User: The target is the integrase zinc-binding domain-containing protein from Phytophthora cactorum.

Target sequence: MAYRNDESLASLVRFLTAGKEAKSEWLSPRQRSRLHRYEWQDGLLYYRVEPHEPLRVVVPNDEDLKFDILQEAHDAPSSGHLGREKTFLSVSQAFWWTHMYKWVTLYVKTCETCQR

Starting binder: QSLSDFIERSERAEEKRERGERIKEAAQEVLAEDPDFDPRIIIDFFRFRGFTDEEIEEIVADNPELREALRELQ

Computed backbone of the complex, before any changes:
């Protein structure tokens, strides 16, 4: 399971996949209050920021994967080495993970092409 | 085997070390802006950029927080 290395995400996936056997005590009070934002589809966890917005893929706790996503969003020829804010907006349209803005900050600050 | 090969390897190593120093500088700014940012993420970023743990250790030697983060991940 892609989410097993994050105890919090693993608990959410367990709950969402258990059907009628799901137990609320598997989740913290905070997880329960936010449960309506999550969906499990085809082996992936999805997150919605607002009810009418598109779902975002919850990225598992795999730092290489997160950096690969940032590299594609920022460094790729079609992306054009956008600044921190536009890179964040680009990634956040499809993906979700904890502290994502700070990850974007680290990535953009270390980009040699963006350093003049 | 040749002298030119040695010189080229030395130049590439120095360039990599300079890149590592810039990563450390950016990381220090991120940590200063958010003391709760997990410094182990910075070590993972070094690894993603192709630095070995030995290289990371040399680069972060003067930063206790990053040194401890590296030790925790070894």
């Amino acid at each position: 399971m892609a989410y097993r290395n994050d105890e919090s995400l693993a608990s959410l996936v367990r709950f969402l996949t258990a059907g009628k056997e799901a137990k609320s005590e598997w989740l913290s009070p905070r997880q329960r209050s936010r449960l309506h934002r999550y969906e499990w589809q085809d082996g992936l966890l999805y997150y919605r920021v607002e009810p009418h917005e598109p779902l975002r893929v919850v990225v598992p706790n795999d730092e290489d994967l997160k950096f690969d996503i940032l590299q594609e969003a920022h460094d790729a020829p079609s992306s054009g080495h956008l600044g921190r804010e536009k890179t964040f907006l680009s990634v956040s349209q499809a993906f979700w993970w904890t502290h994502m803005y700070k990850w974007v900050t680290l990535y953009v600050k270390t980009c040699e092409t963006c350093q003049r | 085997q040749s002298l030119s090969d040695f010189i080229e390897r030395s130049e590439r190593a120095e360039e990599k070390r300079e890149r590592g120093e810039r990563i450390k500088e950016a990381a220090q700014e991120v940590l200063a802006e958010d003391p709760d940012f997990d410094p182990r993420i910075i070590i993972d970023f070094f690894r993603f950029r192709g630095f070995t743990d030995e290289e990371i250790e040399e680069i972060v030697a003067d930063n206790p927080e990053l040194r401890e983060a590296l030790r925790e991940l070894q």

Advisor: Every structure and effect on binding described here comes from computation, with no experiment behind it.

User: What does lysine in place of the binder's Ile41 do?

Advisor: It is predicted to weaken binding. The edit puts a charge at a hydrophobic position in helix 2, but neither version docks reliably, so contacts cannot explain the result. The starting binder remains the parent sequence, the best so far.

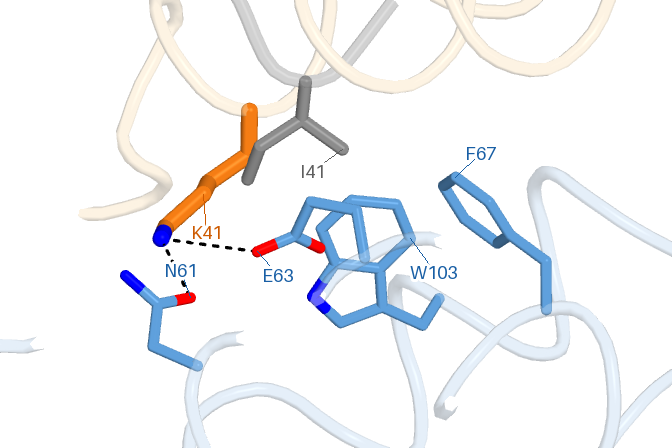
Lysine in place of Ile41 near target Glu63, Phe67 and Trp103, with the old side chain gray, the new one orange and target residues blue. Only one of the repeated predictions is pictured each time, with dashes for its possible hydrogen bonds; the text goes by what most predictions agree on, which may be fewer bonds.

User: How about lysine in place of loop residue Asp34, with tryptophan in place of Phe45 in helix 2?

Advisor: Predicted binding weakens, and both edits are dropped. One reverses a charge and the other enlarges a ring, but their effects cannot be separated here.

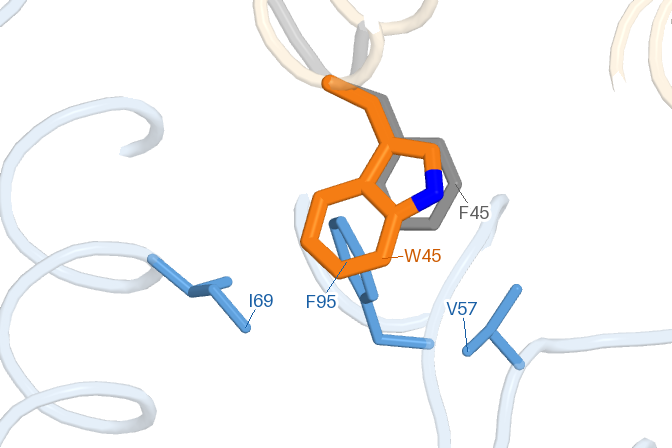
Tryptophan in place of Phe45 near target Val57, Ile69 and Phe95, with the old binder laid onto the new pose.

User: And lysine in place of Arg19, in helix 1?

Advisor: Predicted binding hardly changes, plausibly because the positive charge is preserved. The parent sequence stays.

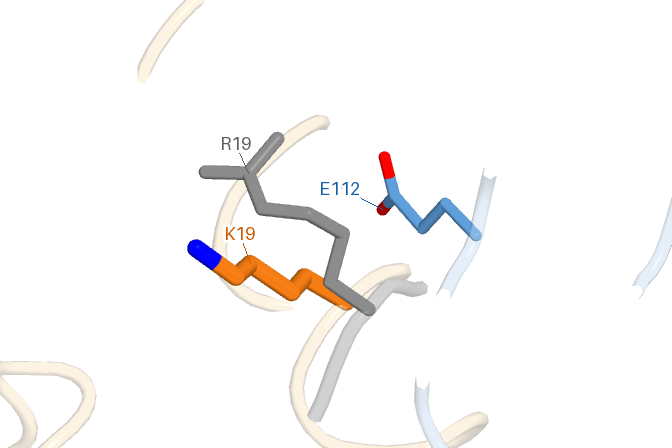
Lysine in place of Arg19 near target Glu112.

User: What about tryptophan in place of Phe45 alone?

Advisor: This too is predicted to weaken binding and is discarded. The larger ring is unfavorable even by itself, though no dependable pose shows why.

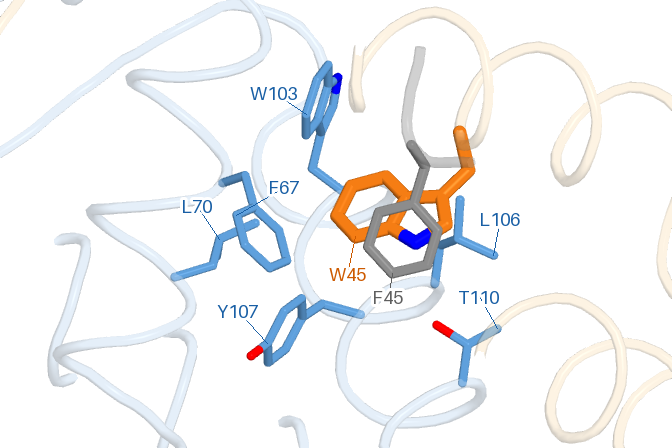
Tryptophan in place of Phe45 near target Phe67, Trp103, Leu106 and Tyr107.

User: Glutamate in place of Ser10, with leucine in place of Ala26?

Advisor: The pair is predicted to weaken binding and is not kept. It adds charge and hydrophobic bulk to helix 1, and docking remains too uncertain to blame either.

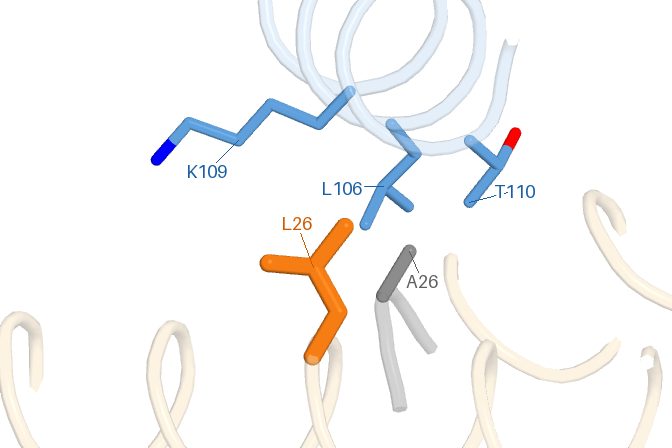
Leucine in place of Ala26 near target Leu106, Lys109 and Thr110.

User: Glutamine in place of Ile42?

Advisor: Weaker binding is predicted, so isoleucine stays. Helix 2 may need a hydrophobic side chain here, but no reliable contacts confirm that.

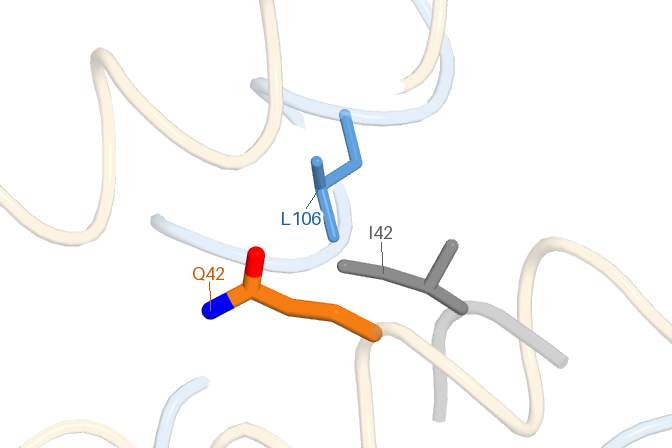
Glutamine in place of Ile42 near target Leu106.

User: What about arginine in place of Ala27, tyrosine in place of Asp34, serine in place of Ile41 and glutamine in place of Arg49?

Advisor: Together they are predicted to weaken binding, and none is retained. With edits across two helices and a loop, and no settled pose, the cause is unclear.

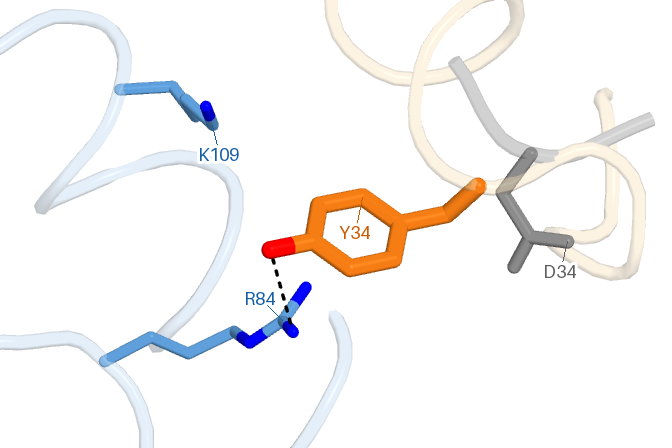
Tyrosine in place of Asp34 near target Arg84 and Lys109, with the old binder laid onto the new pose.

User: Lysine in place of Glu29?

Advisor: This charge reversal in helix 1 is predicted to weaken binding, so it is dropped. The binder's placement is again too uncertain to suggest why.

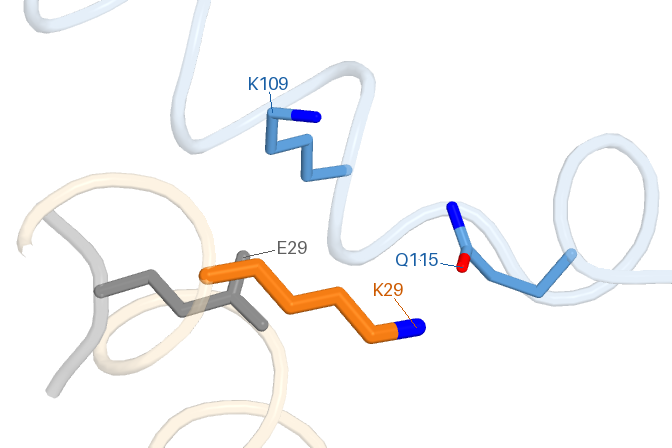
Lysine in place of Glu29 near target Lys109 and Gln115.

User: Methionine in place of Ala27?

Advisor: Predicted binding falls, and alanine stays. The longer side chain on helix 1 brings no dependable pose to interpret.

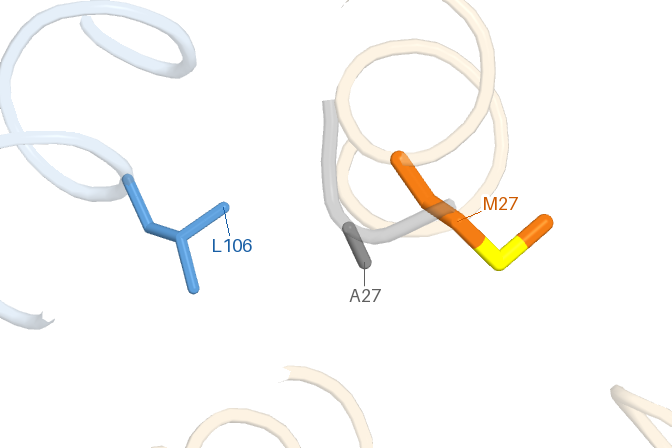
Methionine in place of Ala27 near target Leu106.

User: Tyrosine in place of Ile23, with isoleucine in place of Ala26?

Advisor: This mutant is predicted to strengthen binding greatly and becomes the parent sequence. Helix 1 now has a defined place on the target. The binder's Tyr23 rests against target Thr110 and hydrogen-bonds to its backbone and to Glu112, while Ile26 lies against target Lys109.

Tyrosine offers both a ring for packing and a hydroxyl that isoleucine lacks, and Ile26 can cover the hydrocarbon stretch of a lysine better than alanine can. Both plausibly help anchor the helix, but the credit belongs to the pair.

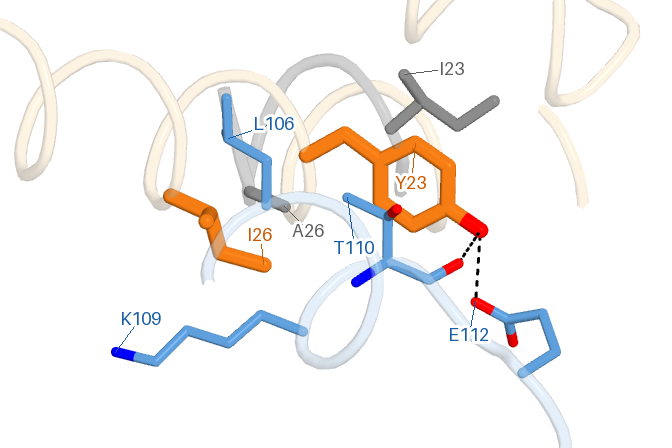
Tyrosine in place of Ile23 and isoleucine in place of Ala26 near target Leu106, Lys109, Thr110 and Glu112.

User: Methionine in place of Arg19, with tyrosine in place of Phe48?

Advisor: Binding is predicted to weaken, so neither is kept. Arg19 lies against target Glu112, whereas methionine finds no lasting partner. In helix 2, Phe48 touches target Phe67 and Tyr107. Tyrosine keeps Phe67 and gives up Tyr107, reaching Asp64 and hydrogen-bonding to Asp68 and Gln71.

Elsewhere, the binder's Ile26 and Phe45 gain contact with target Thr110, but Tyr23 loses both its hydrogen bonds and Val30 leaves target Lys102. Those losses along helix 1 may outweigh the gains, though either edit could be responsible.

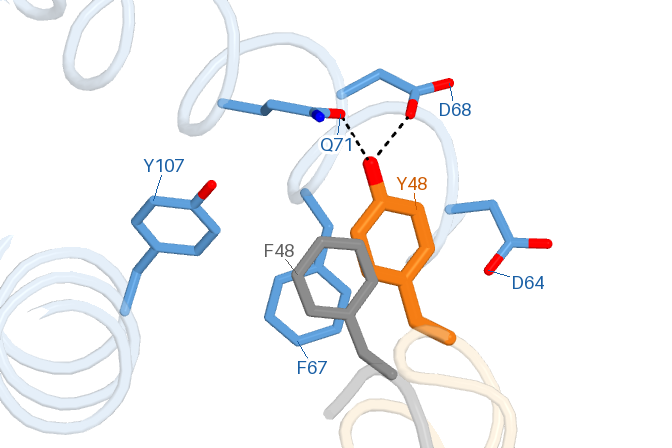
Tyrosine in place of Phe48 near target Asp64, Phe67, Asp68, Gln71 and Tyr107.

User: Phenylalanine in place of Asp44?

Advisor: It is predicted to strengthen binding and joins the parent sequence. The aspartate in helix 2 touches target Phe67 but sits close to the like charge of Glu63. Phenylalanine packs against both, probably relieving repulsion while giving Phe67 an aromatic partner. The binder's Asp34 also gains packing against target Lys102.

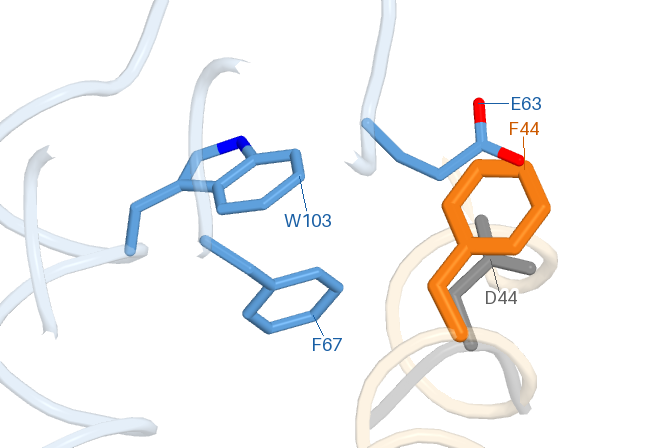
Phenylalanine in place of Asp44 near target Glu63, Phe67 and Trp103.

User: Arginine in place of Glu54?

Advisor: Predicted binding is essentially unchanged, and the edit is left out. Neither side chain at this helix 3 position keeps contact with the target, which probably explains why its charge matters little.

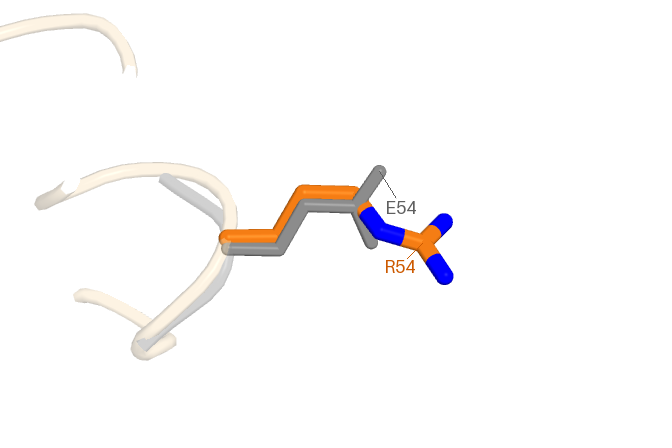
Arginine in place of Glu54, with no target residue close enough to draw.

User: Aspartate in place of Phe37?

Advisor: That is predicted to weaken binding, so phenylalanine stays. From the loop, its ring nestles against target His99, Lys102 and Leu106, whereas aspartate only grazes His99. The binder's Asp34 also loses its packing on Lys102. Ile41 picks up target His99 and Phe44 picks up Trp103, but these apparently cannot replace the ring's broad nonpolar contact.

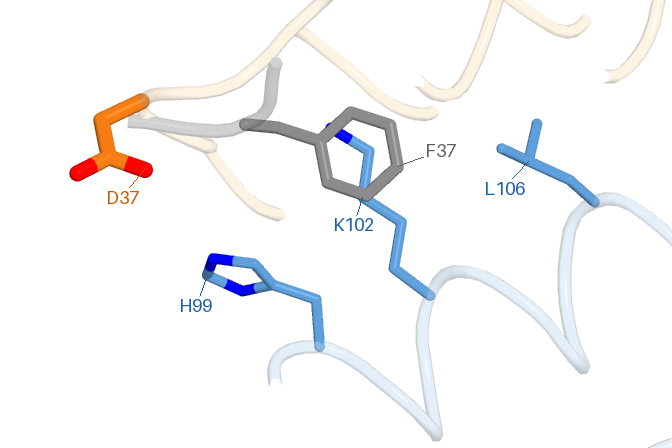
Aspartate in place of Phe37 near target His99, Lys102 and Leu106.

User: What about alanine in place of both Phe6 and Glu15, glutamate in place of Asp34 and lysine in place of Phe48?

Advisor: The combination is predicted to strengthen binding, and all four enter the parent sequence. Positions 6 and 15 in helix 1 have no lasting target contact before or after. Asp34 forms a salt bridge with target Lys102, while the longer glutamate instead packs against Lys102 and His99. Lys48 gives up target Tyr107, keeps Phe67 and forms a salt bridge with Asp64.

Lysine seems suited to this spot, with a hydrocarbon stem for the ring and a positive tip for the acid. The binder's Phe37, Ile41 and Phe44 also gain target Trp103, Glu63 and Asp64, respectively. No edit is isolated, so none can claim the improvement.

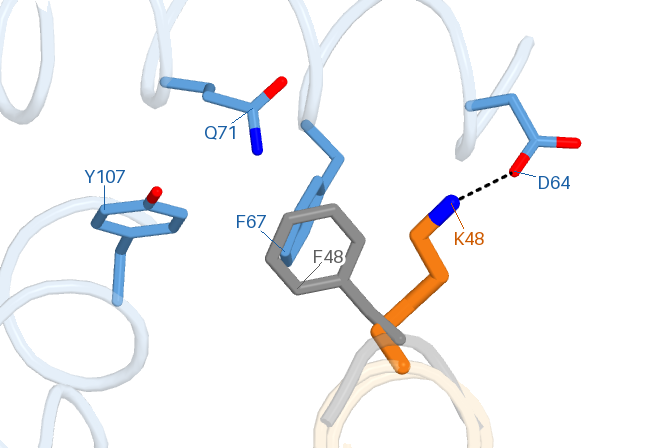
Lysine in place of Phe48 near target Asp64, Phe67, Gln71 and Tyr107.

User: Glutamate in place of Phe37?

Advisor: Weaker binding is predicted, and the edit is dropped. Glutamate keeps target His99 and Lys102, adding a backbone hydrogen bond to the latter, but loses Trp103 and Leu106. The binder's Glu33 loses its salt bridge to Lys102, and Ile41 leaves target Glu63.

Helix 1 gains contacts, including a salt bridge from Arg19 to target Glu112, evidently without making up the difference. Both acids at position 37 lose Leu106, suggesting that hydrophobic coverage matters more here than a charge opposite Lys102.

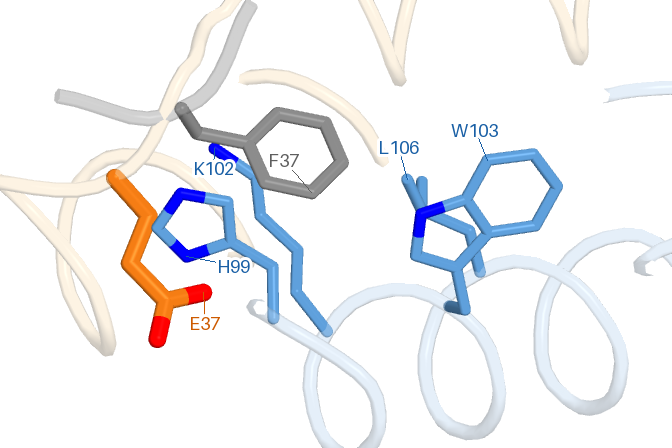
Glutamate in place of Phe37 near target His99, Lys102, Trp103 and Leu106.

User: Tyrosine in place of Glu29?

Advisor: Predicted binding stays about level, and the parent sequence stands. Glutamate only brushes target Lys109 and tyrosine holds no contact, so little seems to be at stake.

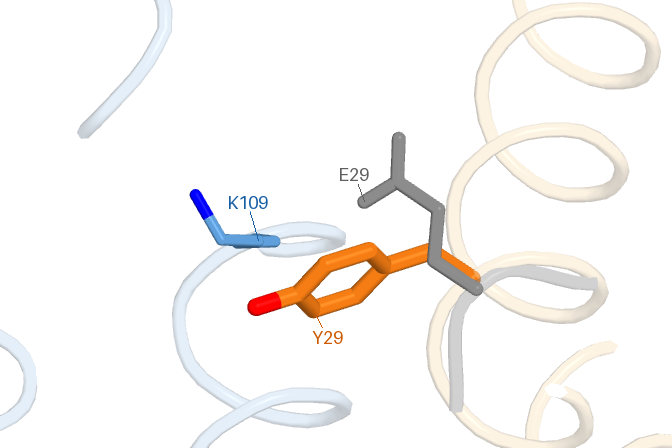
Tyrosine in place of Glu29 near target Lys109.

User: Which design is best overall, and what does this target want?

Advisor: The best carries Ala6, Ala15, Tyr23, Ile26, Glu34, Phe44 and Lys48. It has a confidently modelled interface and is predicted to bind far more strongly than the starting binder.

Final binder: QSLSDAIERSERAEAKRERGERYKEIAQEVLAEEPDFDPRIIIFFFRKRGFTDEEIEEIVADNPELREALRELQ

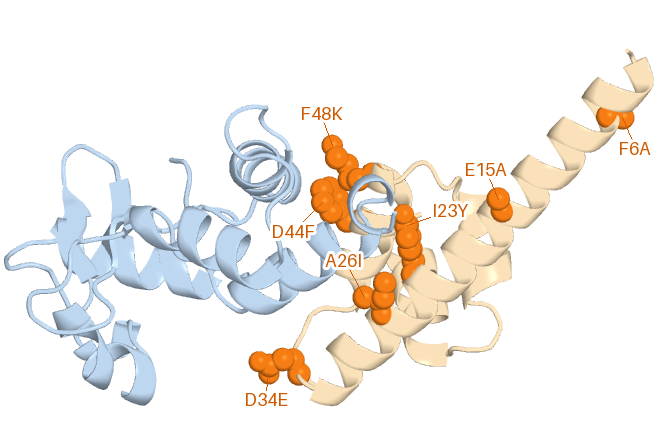
The whole final complex, with the target pale blue, the binder pale orange and side chains that differ from the start as orange spheres.

The predictions favor a hydrophobic center over target Phe67, Trp103, Leu106 and Tyr107, supplied by the binder's aromatic Phe37, Phe44 and Phe45 and aliphatic Val30, Ile41 and Ile42. On helix 1, they favor a hydrogen-bonding ring at 23, facing target Thr110 and Glu112, paired with isoleucine at 26 against Lys109.

Around the edge, modelled salt bridges join the binder's Arg22, Glu33 and Lys48 to target Glu112, Lys102 and Asp64, respectively, and Arg49 hydrogen-bonds to target Tyr107 and Thr110. None of these pairings is tested alone.

The predictions argue against acids at 37, aspartate at 44 beside target Glu63, and edits that disturb Tyr23's hydrogen bonds. Lysine at 29 or 41, methionine at 27, glutamine at 42 and tryptophan at 45 also look unfavorable, though only in the starting binder, whose pose is uncertain.